Designing a minibinder against SdhE

The target is the FAD assembly factor SdhE from Gammaproteobacteria.

Target sequence: MSADADAELRRLRWRCRRGMRELDQLLLRYLDRCWAAADDAERSVFLRLLDSEDDRLWRWFMGREAPQDAQLAGLVARVLDLPP

Starting binder sequence: QSHEEREAFVLLLQWVAWRSHRLWKLYRNYDDEDEIRRKFEELWEDLRREFESKVSEELLEEGREELLRFLEFQLETLRERRRRQ

In silico complex, binder last:
């Protein structure tokens, strides 16, 4: 693995750690299971997901709000399809 | 709350999210809201049994509230779509 790819994954893991363990686990589960096989389009959507505020992410994952963006909504559903 | 209890509660919330999402995917096209509610109550009873020895009654109630808030939001969204059609 290149040093650039390794550094990117460390930065992404840091961005997944929001300080709420329930949320951290959902985001890290995607990163650990899906990121390596994801194409550039899906990766771009995940980066946009990580830019979202924590309370919004939590409402999306708990099904209390749907993202307005269809790509974000699809990615949220993909994360929720991953068993704990 | 002990560390073990906190970890069990975190896991409970993960299962609430995952199982509610899967169950809603199966039932979101059904017309019978009472049947949908019964399925979600069955889901909660399964989760309660799995976690009742691991977390306090207070934390169980929090998990139940999360599941019900998910369901009520989905049902309200579905009703809104039907009114617009």
């Amino acid at each position: 693995m290149s040093a650039d790819a390794d550094a990117e994954l460390r930065r992404l893991r840091w961005r997944c750690r929001r300080g709420m363990r329930e949320l951290d686990q959902l985001l890290l589960r995607y990163l650990d299971r899906c990121w390596a096989a994801a194409d550039d389009a899906e990766r771009s959507v995940f980066l946009r997901l990580l830019d979202s505020e924590d309370d919004r992410l939590w409402r999306w994952f708990m099904g209390r709000e749907a993202p307005q963006d269809a790509q974000l909504a699809g990615l949220v559903a993909r994360v929720l399809d991953l068993p704990p | 709350q002990s560390h073990e209890e906190r970890e069990a509660f975190v896991l409970l919330l993960q299962w609430v999210a995952w199982r509610s999402h899967r169950l809603w995917k199966l039932y979101r096209n059904y017309d019978d809201e009472d049947e949908i509610r019964r399925k979600f109550e069955e889901l909660w009873e399964d989760l309660r049994r799995e976690f009742e020895s691991k977390v306090s009654e207070e934390l169980l109630e929090e998990g139940r509230e999360e599941l019900l808030r998910f369901l009520e939001f989905q049902l309200e969204t579905l009703r809104e779509r039907r009114r617009r059609q």

All structures and changes in binding described here are computed predictions, not measurements.

Does the variant with Trp15Glu and Trp18Ile outperform the starting binder? No, it is predicted to bind far worse. Both tryptophans sit on the binder's first helix, where Trp15 rests against target Pro84, and Trp18 covers target Asp81 through Pro84 and hydrogen-bonds to the Asp81 backbone. The variant has no reliable bound structure, and the two effects cannot be separated.

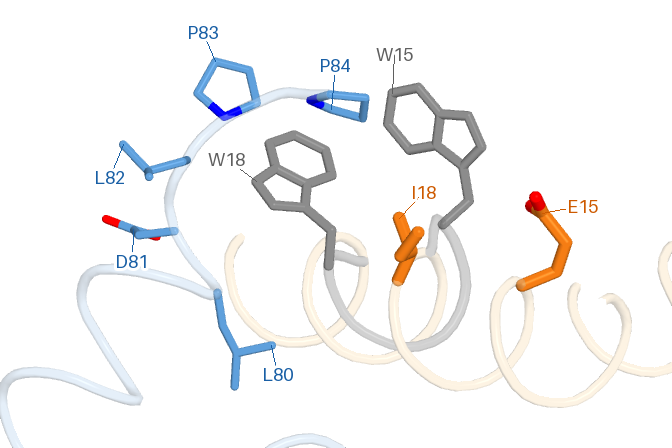
Trp15Glu and Trp18Ile beside target Leu80 through Pro84, with old side chains gray, new ones orange and target residues blue. These views use one predicted model apiece and draw its polar contacts as dashes; some don't hold up in repeat predictions, and the text doesn't count them.

Does Gln14Leu make the binder bind better? Yes, predicted binding goes up. On the first helix, glutamine hydrogen-bonds to the target's Arg29 and Glu22 backbone and touches its Pro84. Leucine gives up those bonds and nestles against target Glu22, Gln25, Leu26 and Pro84, suggesting that nonpolar packing matters more here. This variant becomes the parent sequence, on which further replacements are made.

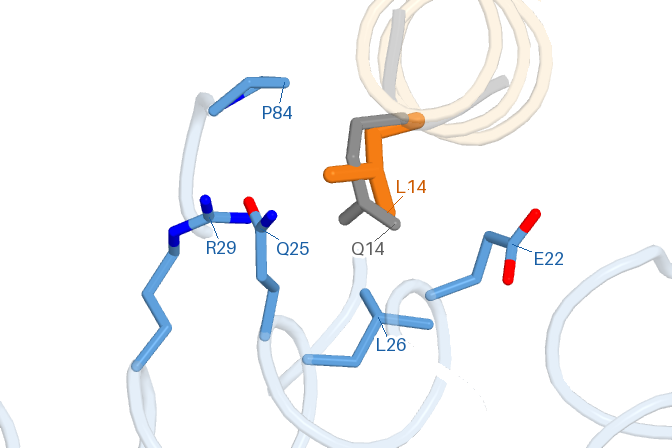
Gln14Leu among target Glu22, Gln25, Leu26, Arg29 and Pro84.

Does Trp18Ile alone strengthen binding? No, modelled binding gets much weaker, with no dependable placement on the target. Isoleucine probably cannot replace the broad ring that lies across target Asp81 through Pro84.

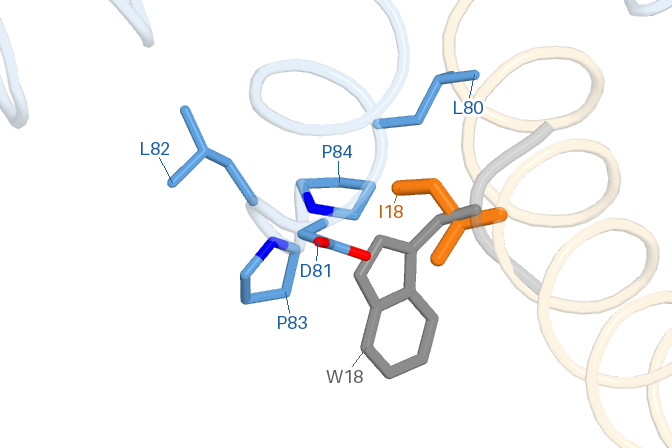
Trp18Ile overlaid on the parent's pose, beside target Leu80 through Pro84.

Should we expect Glu66Arg to leave binding intact, or change it? Change it, much for the worse in the prediction. Glu66, on the binder's third helix, lies against target Met62 and forms a salt bridge with target Arg64. The variant's position is uncertain, but reversing the charge likely turns attraction into repulsion.

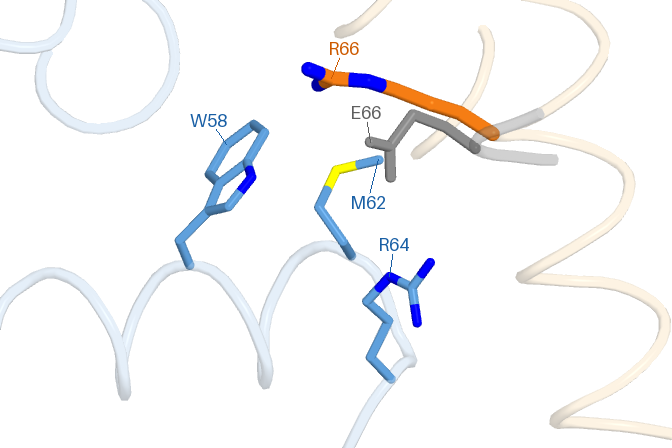
Glu66Arg near target Trp58, Met62 and Arg64.

Does the variant with Lys25Tyr and Arg69Trp outperform the parent sequence? No, it is predicted to underperform badly, with no clear binding arrangement. Replacing binder Arg69 removes a like charge near target Arg64, but replacing binder Lys25 sacrifices a salt bridge to target Asp81. That loss or either bulky ring could be responsible.

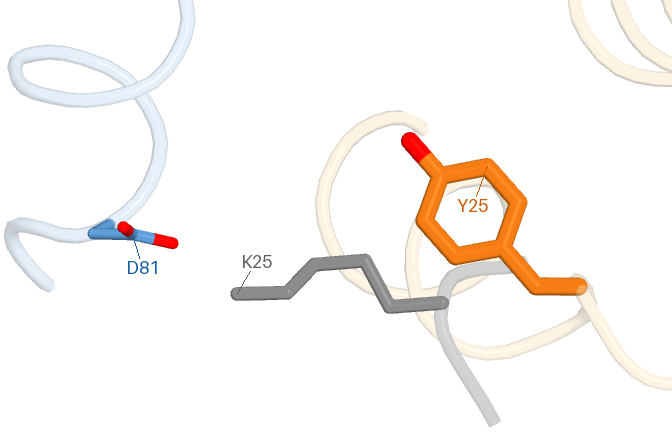
Lys25Tyr overlaid on the parent's pose, beside target Asp81.

Does Val10Thr improve the binder's hold? Yes, computed binding improves. Threonine keeps valine's contacts from the first helix to target Arg21 and Glu22, and adds a hydrogen bond to Glu22. A similar shape bearing a hydroxyl seems to suit this charged patch, and the replacement is kept.

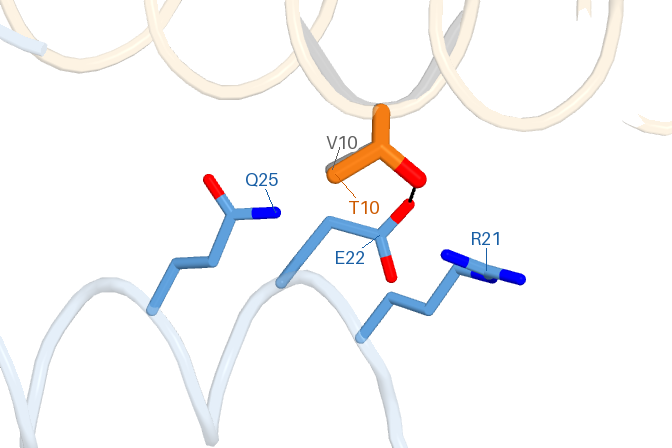
Val10Thr beside target Arg21, Glu22 and Gln25.

Do Glu7Ile and Gln74Met together strengthen binding? No, it is expected to weaken sharply. Binder Glu7 only grazes target Arg21 in the parent, while binder Gln74 hydrogen-bonds to the backbone of target Gly63. Methionine cannot reproduce that bond, which may matter, but the variant gives no trustworthy structure and neither replacement is isolated.

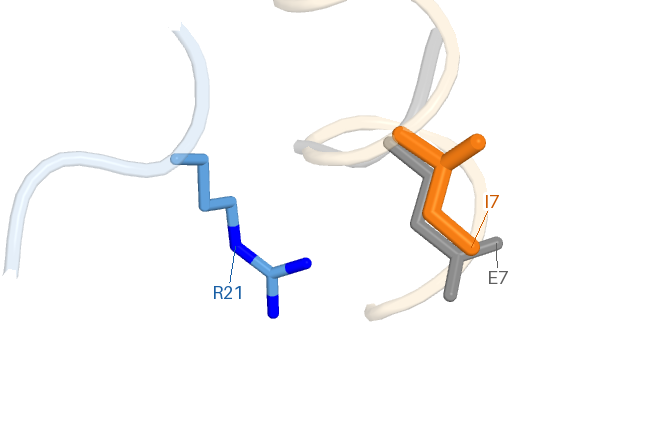
Glu7Ile overlaid on the parent's pose, near target Arg21.

Should His3Glu with Arg69Gly leave binding intact, or change it? The prediction is a change for the better. Binder His3 scarcely reaches target Arg21, whereas glutamate forms a salt bridge with it. Glycine at binder position 69 removes a positive side chain lying against target Arg64, and binder Glu65 gains a backbone hydrogen bond with that arginine. Both replacements plausibly improve the charge match, and both carry forward.

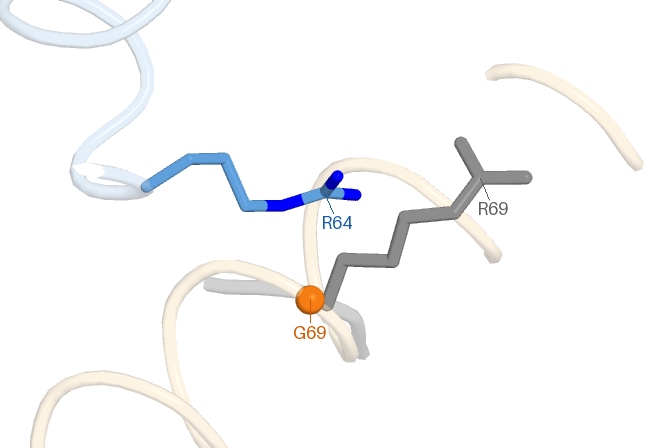
Arg69Gly beside target Arg64.

Does the Leu13Phe variant outperform the parent sequence? No, its predicted binding falls far short. Leucine on the first helix touches target Glu22 and Trp58, while phenylalanine trades Trp58 for Met62. The hydrogen bonds involving binder Thr10 and Glu65 also vanish, suggesting that the larger ring disturbs the wider fit.

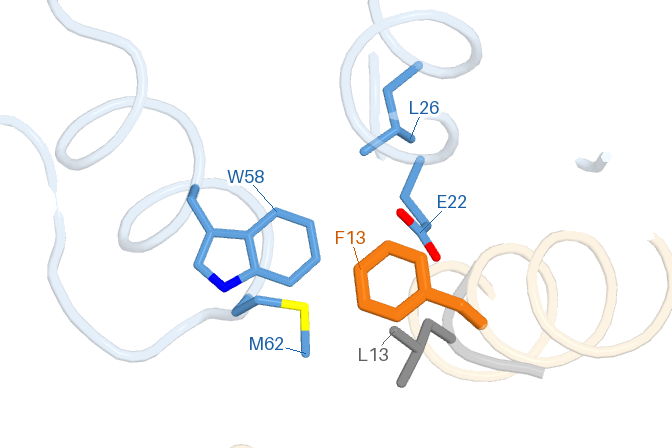
Leu13Phe among target Glu22, Leu26, Trp58 and Met62.

Does Leu14Ile make the binder bind better? No, it binds worse in the model. Isoleucine keeps target Glu22, Gln25 and Pro84 but loses Leu26. Binder Val16 gains contact with target Met62, while binder Trp18 loses its hydrogen bond. Branching closer to the backbone apparently fits this spot less well.

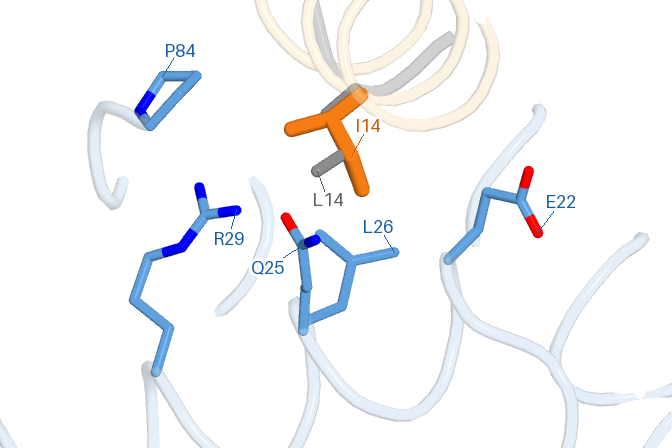
Leu14Ile among target Glu22, Gln25, Leu26, Arg29 and Pro84.

Do Thr10Trp and Lys25Asn strengthen binding? No, computed binding drops steeply, and no convincing complex emerges. On the first helix, tryptophan lacks the hydroxyl that bonds to target Glu22, and asparagine lacks the charge that pairs with target Asp81. Either loss could contribute, as could crowding.

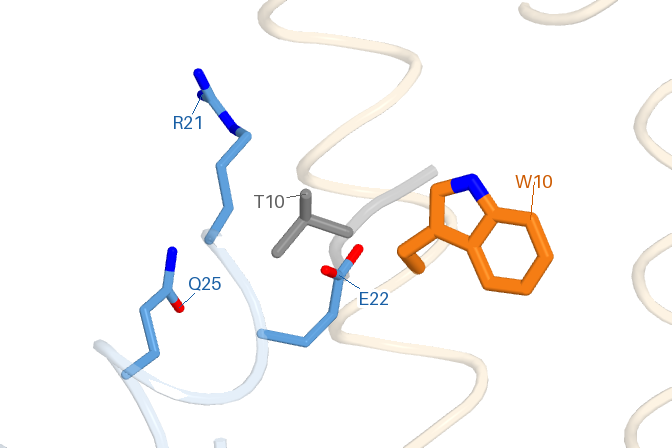
Thr10Trp overlaid on the parent's pose, near target Arg21, Glu22 and Gln25.

Should we expect Trp18Ile with Phe70Gly to preserve binding, or alter it? Alter it, with a large predicted loss. Binder Ile18 merely brushes target Leu80, giving up tryptophan's broad contact. On the third helix, Phe70 rests on target Gly63, while glycine only skims that region. Binder Thr10, Leu14 and Phe73 lose contacts too, suggesting that both helices loosen their grip.

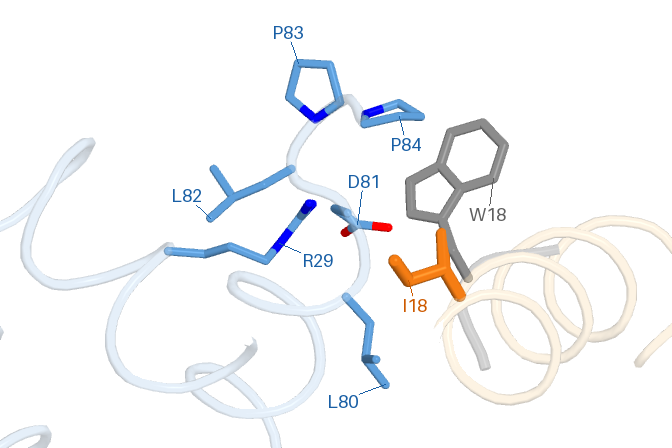
Trp18Ile near target Arg29 and Leu80 through Pro84.

Does the variant with Phe9Gln and Phe70Ala outperform the parent sequence? Yes, it is predicted to bind better, and it becomes the new parent. Local contacts do not explain why: binder position 9 still grazes target Glu22, and position 70 still meets target Gly63. Elsewhere, binder Val16 and Phe73 pick up target Met62 and Ala66, respectively, and binder His21 hydrogen-bonds to the target's Ala77 backbone. Binder Trp18 and Glu65 lose their hydrogen bonds, and Trp18 leaves target Leu82. The helices may be settling differently.

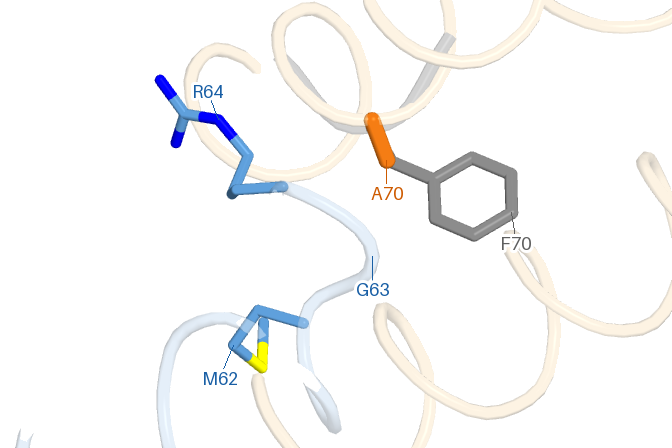
Phe70Ala beside target Met62, Gly63 and Arg64.

Do Ser2Asn and Trp18Ile help the binder bind? No, modelled binding is far worse. Binder position 2, in a loop, makes no lasting target contact either way. Position 18 exchanges packing against target Pro83 and Pro84 for glancing contact with Arg29 and Leu80, and binder Leu14 and His21 lose contacts. Given its effect alone, Trp18Ile is the likely cause.

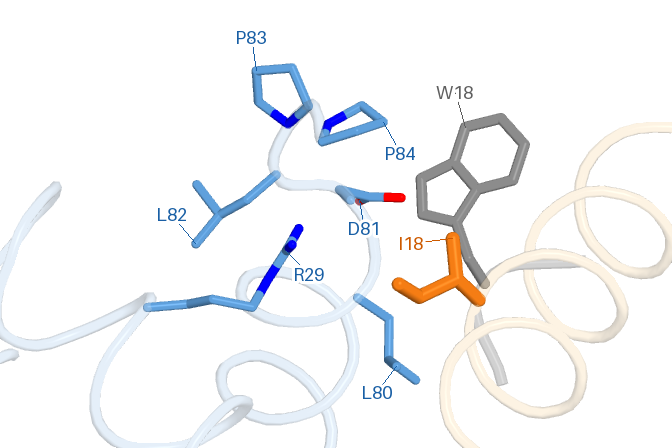
Trp18Ile with target Arg29 and Leu80 through Pro84.

Does His21Ile strengthen binding? No, predicted binding gets much weaker. This first-helix histidine hydrogen-bonds to the target's Asp81 and Ala77 backbone. Isoleucine still touches target Ala77 and Leu80 but makes neither bond. Although binder Glu65 regains its backbone bond, packing alone appears insufficient at position 21.

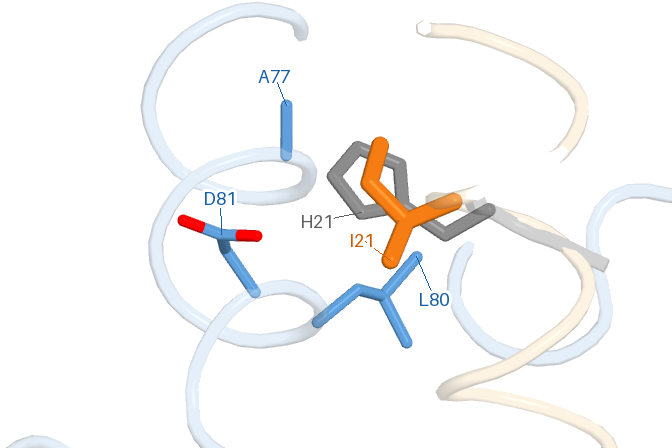
His21Ile beside target Ala77, Leu80 and Asp81.

Should Glu65Tyr leave binding intact, or change it? Leave it about the same, the model predicts. Glutamate on the third helix hardly reaches target Arg64, whereas tyrosine lies against it and makes a backbone hydrogen bond. Binder Trp18 recovers its hydrogen bond, and binder Phe73 touches target Gly63. The extra contacts bring no clear benefit, so the parent stays.

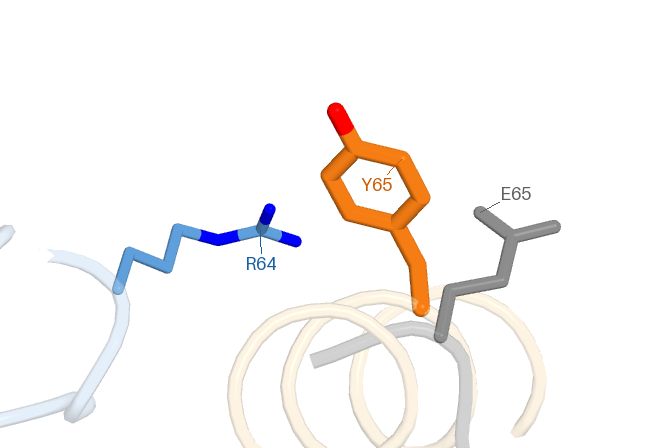
Glu65Tyr beside target Arg64.

Does the variant with Leu14Pro and Ala70Arg outperform the parent sequence? No, it is expected to bind far worse, and it cannot be placed reliably. Proline may distort the first helix while removing leucine's packing around target Leu26. Arginine puts a positive charge where binder Ala70 meets target Gly63, and may repel the neighbouring Arg64.

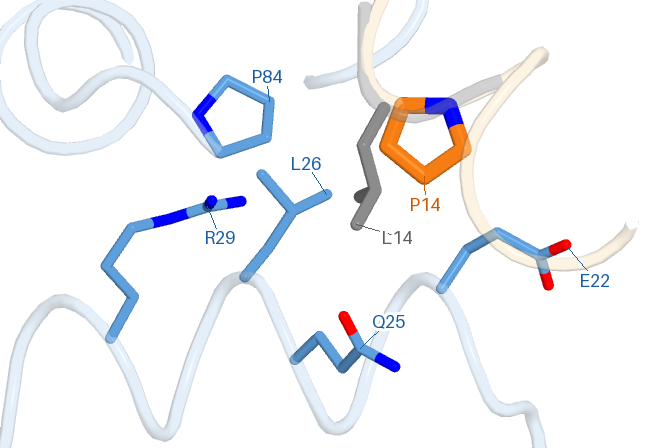
Leu14Pro overlaid on the parent's pose, among target Glu22, Gln25, Leu26, Arg29 and Pro84.

Do Thr10Pro and Glu66Asp make the binder bind better? No, computed binding is much worse, with no well-defined complex. Proline removes the hydroxyl that bonds to target Glu22 and may strain the first helix. Aspartate keeps the charge at binder position 66 but may be too short for target Met62 and Arg64.

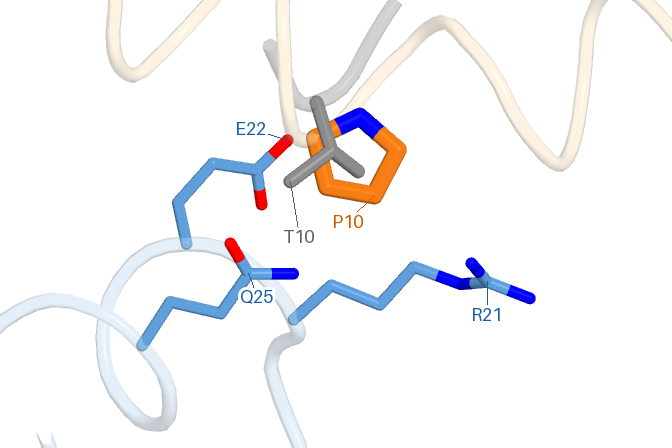
Thr10Pro overlaid on the parent's pose, near target Arg21, Glu22 and Gln25.

The best design carries His3Glu, Phe9Gln, Val10Thr, Gln14Leu, Arg69Gly and Phe70Ala. It is predicted to bind far better than the starting binder, with a confidently modelled interface.

Final sequence: QSEEEREAQTLLLLWVAWRSHRLWKLYRNYDDEDEIRRKFEELWEDLRREFESKVSEELLEEGREELLGALEFQLETLRERRRRQ

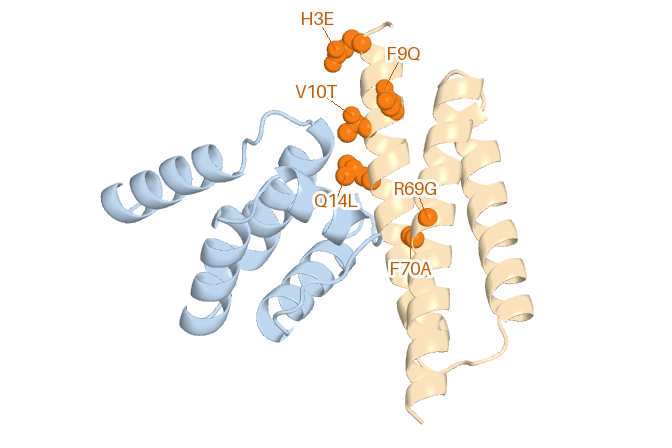
The final complex, with the target pale blue, the binder pale orange and side chains that differ from the start as orange spheres.

On the binder's first helix, the predictions favor a nonpolar centre: Leu13 against target Trp58, Leu14 reaching target Leu26, and Trp15 and Trp18 against the target's terminal prolines. Polar partners flank it, with Glu3 and Thr10 meeting target Arg21 and Glu22 on one side, and His21 and Lys25 meeting target Asp81 on the other.

On the third helix, they favor Glu66 paired with target Arg64, Phe73 along the target's Arg64 to Ala66 stretch, and small residues at 69 and 70, though those two were only changed alongside other positions. They argue against isoleucine at binder positions 14, 18 or 21, phenylalanine at 13, positive charge facing target Arg64, and probably proline within the first helix.